Scientist: The target is ferredoxin from Teredinibacter turnerae: MAKAQLTFKDIDLTLTVPVGVRVIEISDKLGSGIIYGCREGDCGTCLMKVDEGWSNLSTISVVEDKILRENSAGKHHRLACQAQVLGDVTVSPA

The starting antibody Fv, numbered sequentially along each chain, is: VH: EVKLEESGGGLVQPGGSMKLSCVASGFKFNNKEFNWVRQSPEKGLEWVAEIHDPGPNGGTHYAESVKGRFTISRDDSKSSVYLQMNNLRPEDTGIYYCTREKHGVLEYWGQGTLVTVSA VL: DIVLTQSPASLAVSLGQRATISCRASESVTVLLSKDLNWFQQKPGQPPKLLIYSASKLASGVPARFSGSGSGTDFSLNIHPMEEDDIAMYFCQQDFSTEETFGGGTKLEIK

A model of the two together, with the target as the first chain:
Amino acid sequence: MAKAQLTFKDIDLTLTVPVGVRVIEISDKLGSGIIYGCREGDCGTCLMKVDEGWSNLSTISVVEDKILRENSAGKHHRLACQAQVLGDVTVSPA
Amino acid sequence: EVKLEESGGGLVQPGGSMKLSCVASGFKFNNKEFNWVRQSPEKGLEWVAEIHDPGPNGGTHYAESVKGRFTISRDDSKSSVYLQMNNLRPEDTGIYYCTREKHGVLEYWGQGTLVTVSA
Amino acid sequence: DIVLTQSPASLAVSLGQRATISCRASESVTVLLSKDLNWFQQKPGQPPKLLIYSASKLASGVPARFSGSGSGTDFSLNIHPMEEDDIAMYFCQQDFSTEETFGGGTKLEIK
């Protein structure tokens, strides 16, 4: 089973997670400051900053891209409810 | 302990080409993002290019002023970042800094290499 | 491109007093709590040195007399108390957009 290191900078915690897991699936359980409203990419409340390992997240889908644009997201922002971990990555609340 | 050392600058005529190198040490190179930033008296500090870590969705980005003429690349086996500059213009004159991002910010800078584009 | 306008272009401050440098962005560089504006110090013959990131967070090894504040389009760098070592150029920089940009700089001198 392929594994990756997911780090939450705001709580200084690194976990080994299965490749393909969505960031919100882990952050929700840990009490990270990454918040969410819908978990479906509809609202943009799960906006997070990608501190390291940008290329190790899943590609931005049409759904995610629309919400990122609607929320005027910066270049290092992704939605935690959409982004899947493909390799080592560090994130924090937006 | 983090070190970035640029090389390859010099004098070049307009329309010419030059390749800059940046050798990195003191950190794990593979999962870091790098940039080139240049500085001139006329234009101040200008971001030039960015290269992401080499994961499945890695990539490059360029300032509009250099797009199509400059290429940023990396060789992880040599802990090096490069900037290939083609069709150089006098406006490209400046000190070119290699930078490494830490947590999305330009925290580490080399000492720079001077590029002079002059007839 | 997001244009960053610094003011003043030059500032002279007496030792021990407060120096305040402003940076205004042509577009917001803030979303939620994320504030993608940074401050750099540059002395002659040296590369820029990061002072403040994310508007208000001190970079490693930077003295507490430096502070940053602001959100949206309006940001400030504060130096108090002013020391001789603080004579330098200061630049704001945004990394919110793909095309990162820098302010034009502020020259800080002793009065």

Every structure and outcome here is a computed prediction, unconfirmed by experiment.

The first candidate is VL L32F, where leucine rests against target L47 and A94. Is predicted binding tightened or loosened?

Colleague: Seemingly neither. Phenylalanine keeps both contacts and reaches target T45, so this spot appears to accept a larger hydrophobic group without rewarding it. The starting design remains the reference.

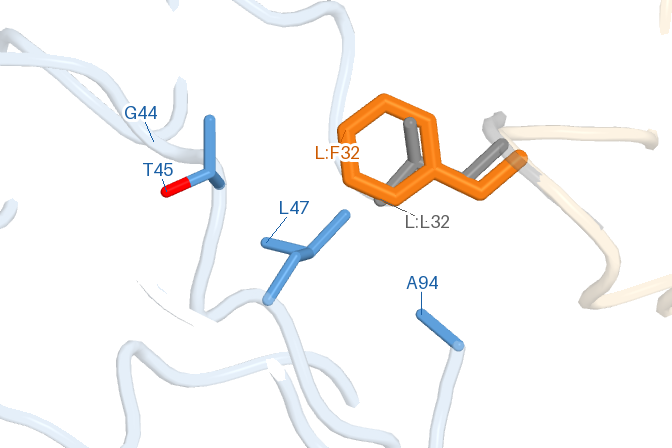
VL L32F near target T45, L47 and A94, with the old side chain gray, the new one orange and target residues blue. Each close-up shows one of several predicted models, with close polar atoms joined by dashes; the text goes by what most predictions agree on, which may be fewer bonds.

Scientist: VL V31 lies against target L47 and H77, and VL S97 grazes target K75. Does binding survive VL V31Y/S97R intact?

Colleague: No, it is predicted to weaken, and the complex cannot be placed reliably. Tyrosine might crowd the valine's site, or arginine might repel the target's lysine, but the effects can't be separated.

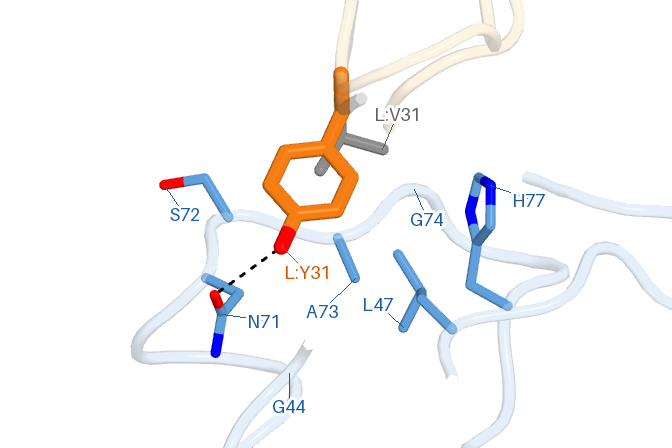
VL V31Y near target L47, A73, G74 and H77.

Scientist: VH N57 hydrogen-bonds to the backbone of target S55 and L57 and touches T59. VL F96 covers target A73 and G74 and bonds backbone to backbone with K75. Is VH N57E/VL F96L better, worse or the same as the reference?

Colleague: Worse, as modelled, with no dependable structure. Glutamate lacks asparagine's side-chain hydrogen-bond donor, and leucine offers less flat surface. Either could matter.

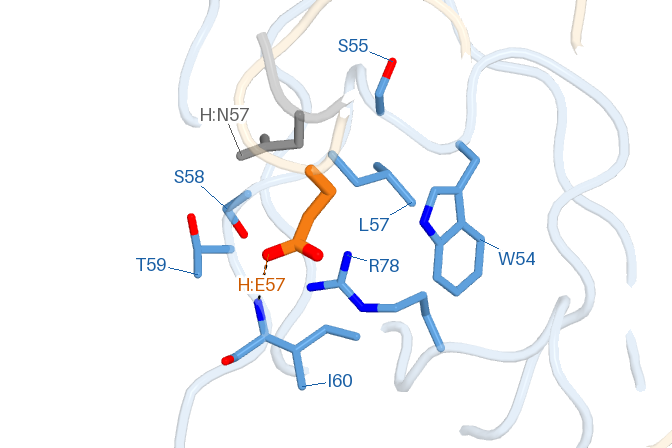
VH N57E near target S55, L57 and T59.

Scientist: VL T98 only brushes target K75, while VL E100 forms a salt bridge with it. What happens to affinity with VL T98R/E100A?

Colleague: Predicted affinity holds steady. Arginine sits against target K75 despite their like charges, alanine hardly reaches it, and VH E50 loses its own salt bridge to that lysine. These charge pairs may contribute little, unless the new contact compensates. The reference stands.

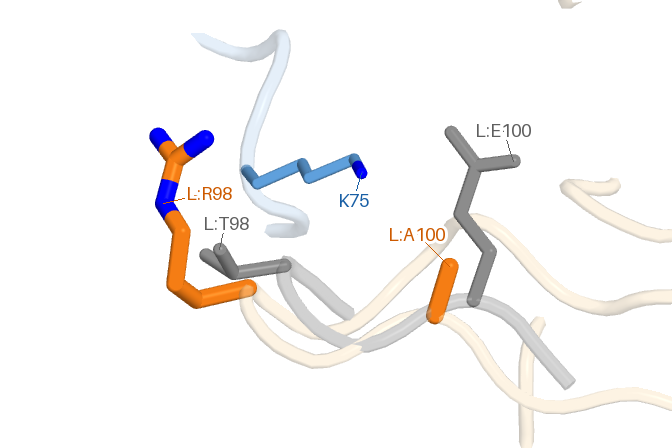
VL T98R/E100A near target K75.

Scientist: VH E33 skims target W54 and H76. VL S34 hydrogen-bonds to target H77 and touches A94. Is it true that VH E33F/VL S34T would leave binding unaffected?

Colleague: No, binding is expected to drop. Both replacements add bulk, which might not fit, but without a trustworthy structure the cause stays open.

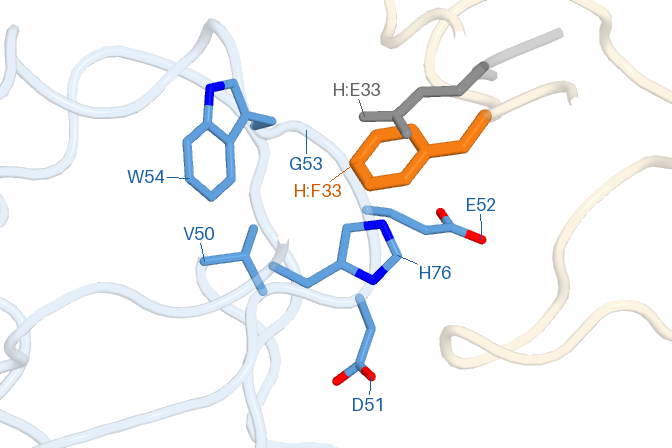
VH E33F near target E52, W54 and H76.

Scientist: What's the effect, of VH N57Y alone, replacing the asparagine that bonds to target S55 and L57?

Colleague: Negative, in the prediction, and the binding geometry is uncertain. This single edit shows that the position matters. A compact amide probably fits the target's backbone here in a way that a large ring cannot.

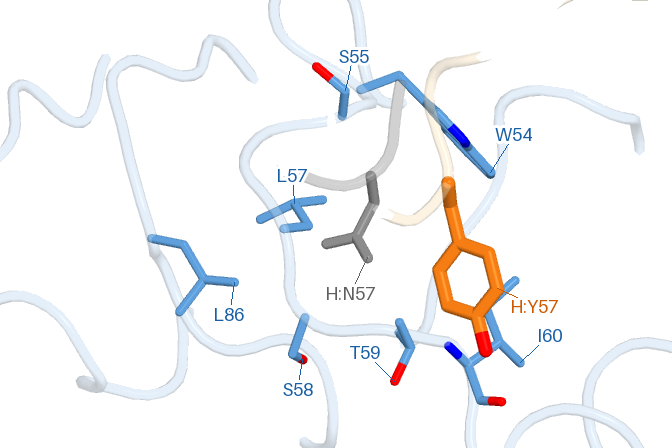
VH N57Y, laid onto the earlier design's pose, near target S55, L57 and T59.

Scientist: VH D53 touches target G53 and hydrogen-bonds to S55 through both backbone and side chain. With VH D53N, is binding tightened or loosened?

Colleague: Tightened, by the look of the prediction, and this becomes the reference. Asparagine keeps the backbone's bond, while its side chain now bonds to the backbone of target S55. Gaining a donor may help, as may shedding a negative charge near target D51 and E52.

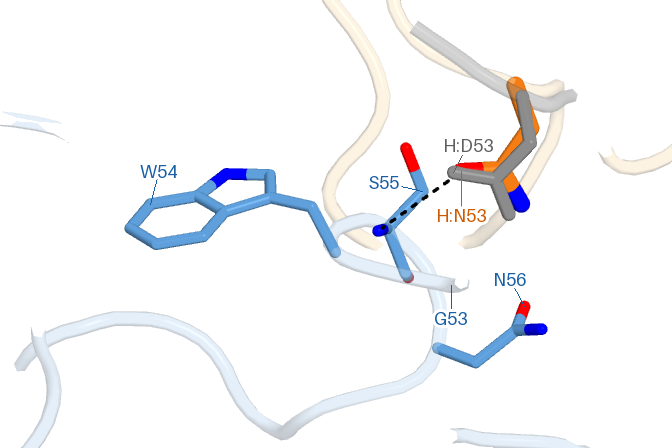
VH D53N near target G53, W54 and S55.

Scientist: VH P56 leans on target L86, and VH N57 now bonds to the backbone of target S55, L57 and S58. Does binding survive VH P56K/N57E intact?

Colleague: No, predicted binding weakens sharply, and no reliable arrangement emerges. Losing proline's rigidity and nonpolar contact may compound the loss of the amide, though neither edit is isolated.

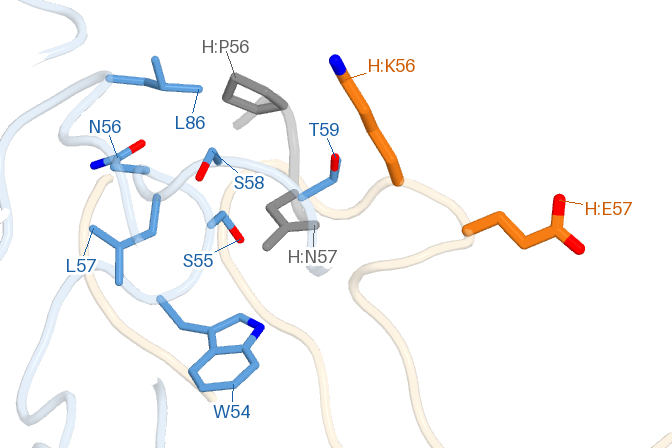
VH P56K/N57E, laid onto the earlier design's pose, near target S55, L57, S58 and L86.

Scientist: VH G104 scarcely contacts target D51 and H76, and VL L32 still meets target L47 and A94. Is VH G104Y/VL L32M better, worse or the same as the reference?

Colleague: About the same, as computed, so neither edit is kept. Methionine preserves leucine's contacts. Tyrosine spreads over target V50, D51, E52, W54 and H76 and bonds to the backbone of G53 and W54, but VH K32 loses a salt bridge to target E52. The gains and the loss may cancel.

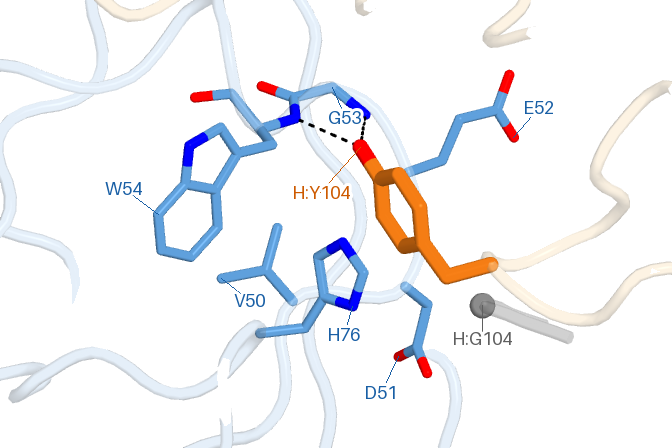
VH G104Y near target D51, E52, W54 and H76.

Scientist: VH N53 bonds to target S55, and VL L33 bonds backbone to backbone with target A94. What happens to affinity with VH N53S/VL L33R?

Colleague: Predicted affinity rises greatly, and both edits enter the reference. Serine bonds to target S55 through backbone and side chain, while arginine just keeps the backbone link. Elsewhere, VH H103 gains contact and a backbone hydrogen bond with target E52, and VL D95 gains a backbone bond to target H76, although the salt bridge from VH K32 goes. The loops may settle more favorably, but neither edit can take the credit alone.

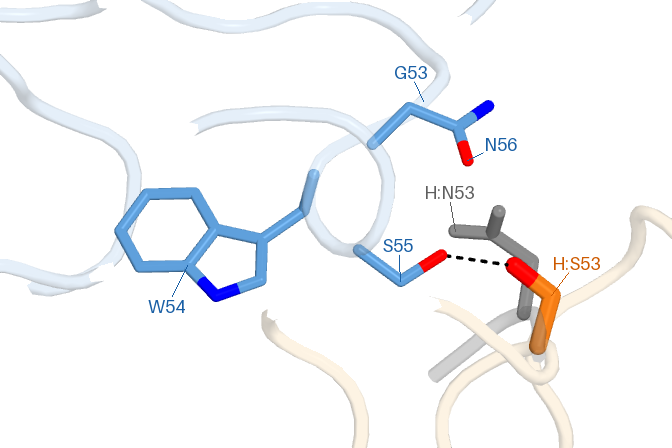
VH N53S near target G53, W54 and S55.

Scientist: VH S53 bonds to target S55, and VL D95 to target H76, each through backbone and side chain. Is it true that VH S53A/VL D95Y would leave binding unaffected?

Colleague: No, modelled binding drops. Alanine keeps only the backbone bond, tyrosine touches target H76 without bonding, and VH H103 loses its backbone bond to target E52. New contacts from VL S34 to target K49 and VL E100 to target K75 apparently don't make up for these losses.

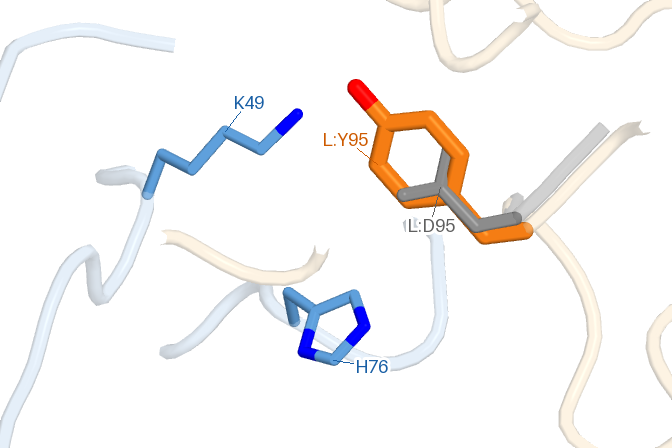
VL D95Y near target K49 and H76.

Scientist: The backbone of VH P54 bonds to target S55, and that of VL R33 to target A94. What's the effect of VH P54G/VL R33I?

Colleague: Negative, and strongly so in the prediction. Isoleucine keeps its backbone bond and adds contact with target A94, but glycine loses the bond to target S55. VH H103 also slips from target E52, and VL D95 loses a bond to target H76. Glycine may loosen the loop, or the arginine's charge may matter more than its contacts suggest.

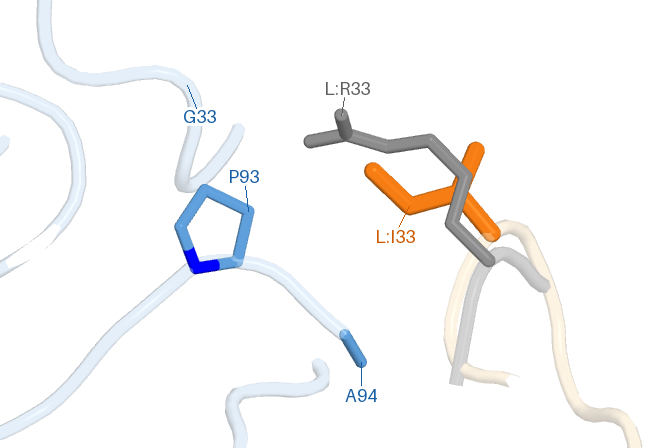
VL R33I near target P93 and A94.

Scientist: VH E50 forms a salt bridge with target K75, and VL D95 bonds to target H76. With VH E50Y/VL D95E, is binding tightened or loosened?

Colleague: Much loosened, by the look of the model. Tyrosine gives up the salt bridge and only grazes target H76. The longer glutamate trades the H76 bonds for a salt bridge with target K49, and VH H103 again leaves target E52. Since losing VH E50's bridge was tolerated earlier, tyrosine's bulk or the lost hydrogen bonds seem likelier causes.

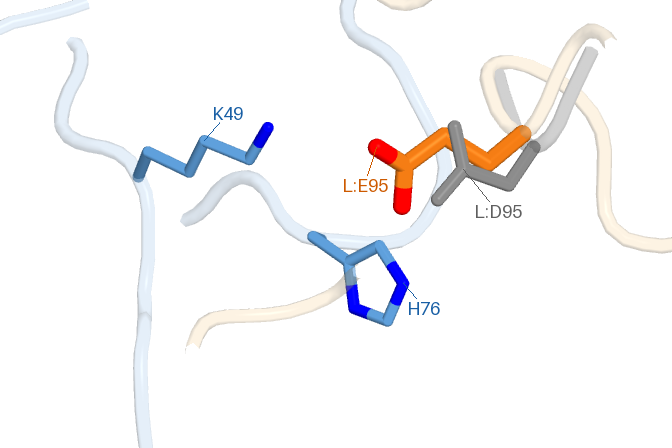
VL D95E near target K49 and H76.

Scientist: VH G104 makes only slight contact with target D51 and H76, as does VL T98 with target K75. Does binding survive VH G104T/VL T98E intact?

Colleague: Yes, and it is predicted to improve, making this the reference. VH T104 hydrogen-bonds to target K49 and nestles against K49, D51 and H76, apparently filling space that glycine leaves empty. VL E98 still hardly reaches target K75.

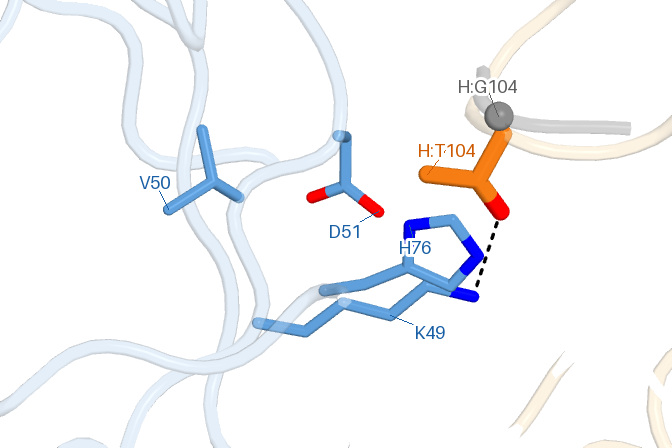
VH G104T near target K49, D51 and H76.

Scientist: VL E98T undoes one of those edits, at the position skimming target K75. Is that better, worse or the same as the reference?

Colleague: The same, as predicted, so the glutamate stays. Threonine is just as peripheral, which points to VH G104T as the source of the preceding gain.

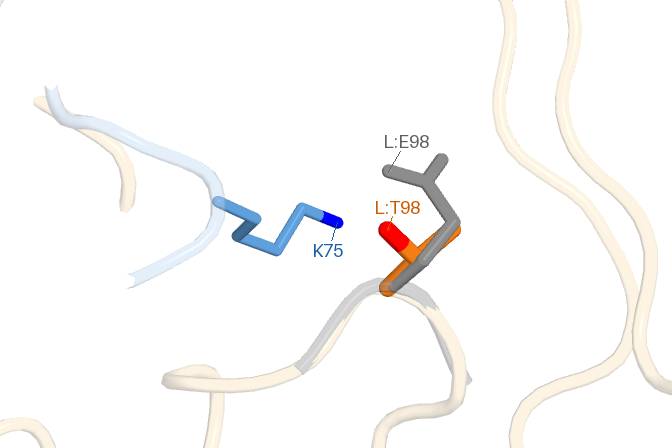
VL E98T near target K75.

Scientist: Which design is best overall?

Colleague: The one carrying VH D53S/G104T and VL L33R/T98E. It is predicted to bind far better than the start, with a confidently modelled interface: VH: EVKLEESGGGLVQPGGSMKLSCVASGFKFNNKEFNWVRQSPEKGLEWVAEIHSPGPNGGTHYAESVKGRFTISRDDSKSSVYLQMNNLRPEDTGIYYCTREKHTVLEYWGQGTLVTVSA VL: DIVLTQSPASLAVSLGQRATISCRASESVTVLRSKDLNWFQQKPGQPPKLLIYSASKLASGVPARFSGSGSGTDFSLNIHPMEEDDIAMYFCQQDFSEEETFGGGTKLEIK

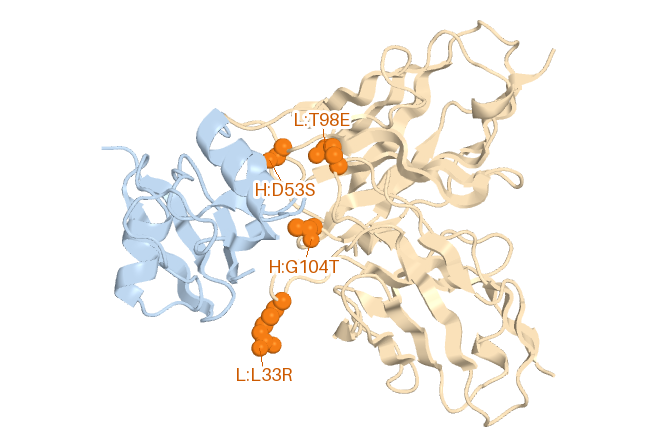
The final complex, with the target pale blue, the binder pale orange and side chains that differ from the start as orange spheres.

Scientist: What does this target want from a binder?

Colleague: The predictions favor compact polar side chains with well-placed hydrogen bonds. Around target S55, that means a neutral residue such as serine at VH 53 and asparagine at VH 57, with the prolines at VH 54 and 56 retained. Threonine suits VH 104 beside target K49, while VH H103 engages target E52 and VL D95 engages target H76.

Leucine or a similar hydrophobic residue at VL 32 covers target L47 and A94. VL R33, S34 and F96 and VH E50 are worth keeping, though each is tested only in paired edits. Charge changes at VL 98 and 100, near target K75, appear to matter little.

The predictions argue against tyrosine at VH 57 and, less directly, against glutamate there, larger residues at VL 95, and edits that pull VH H103 away from target E52. Extra aromatic surface brings no predicted gain in any of these candidates.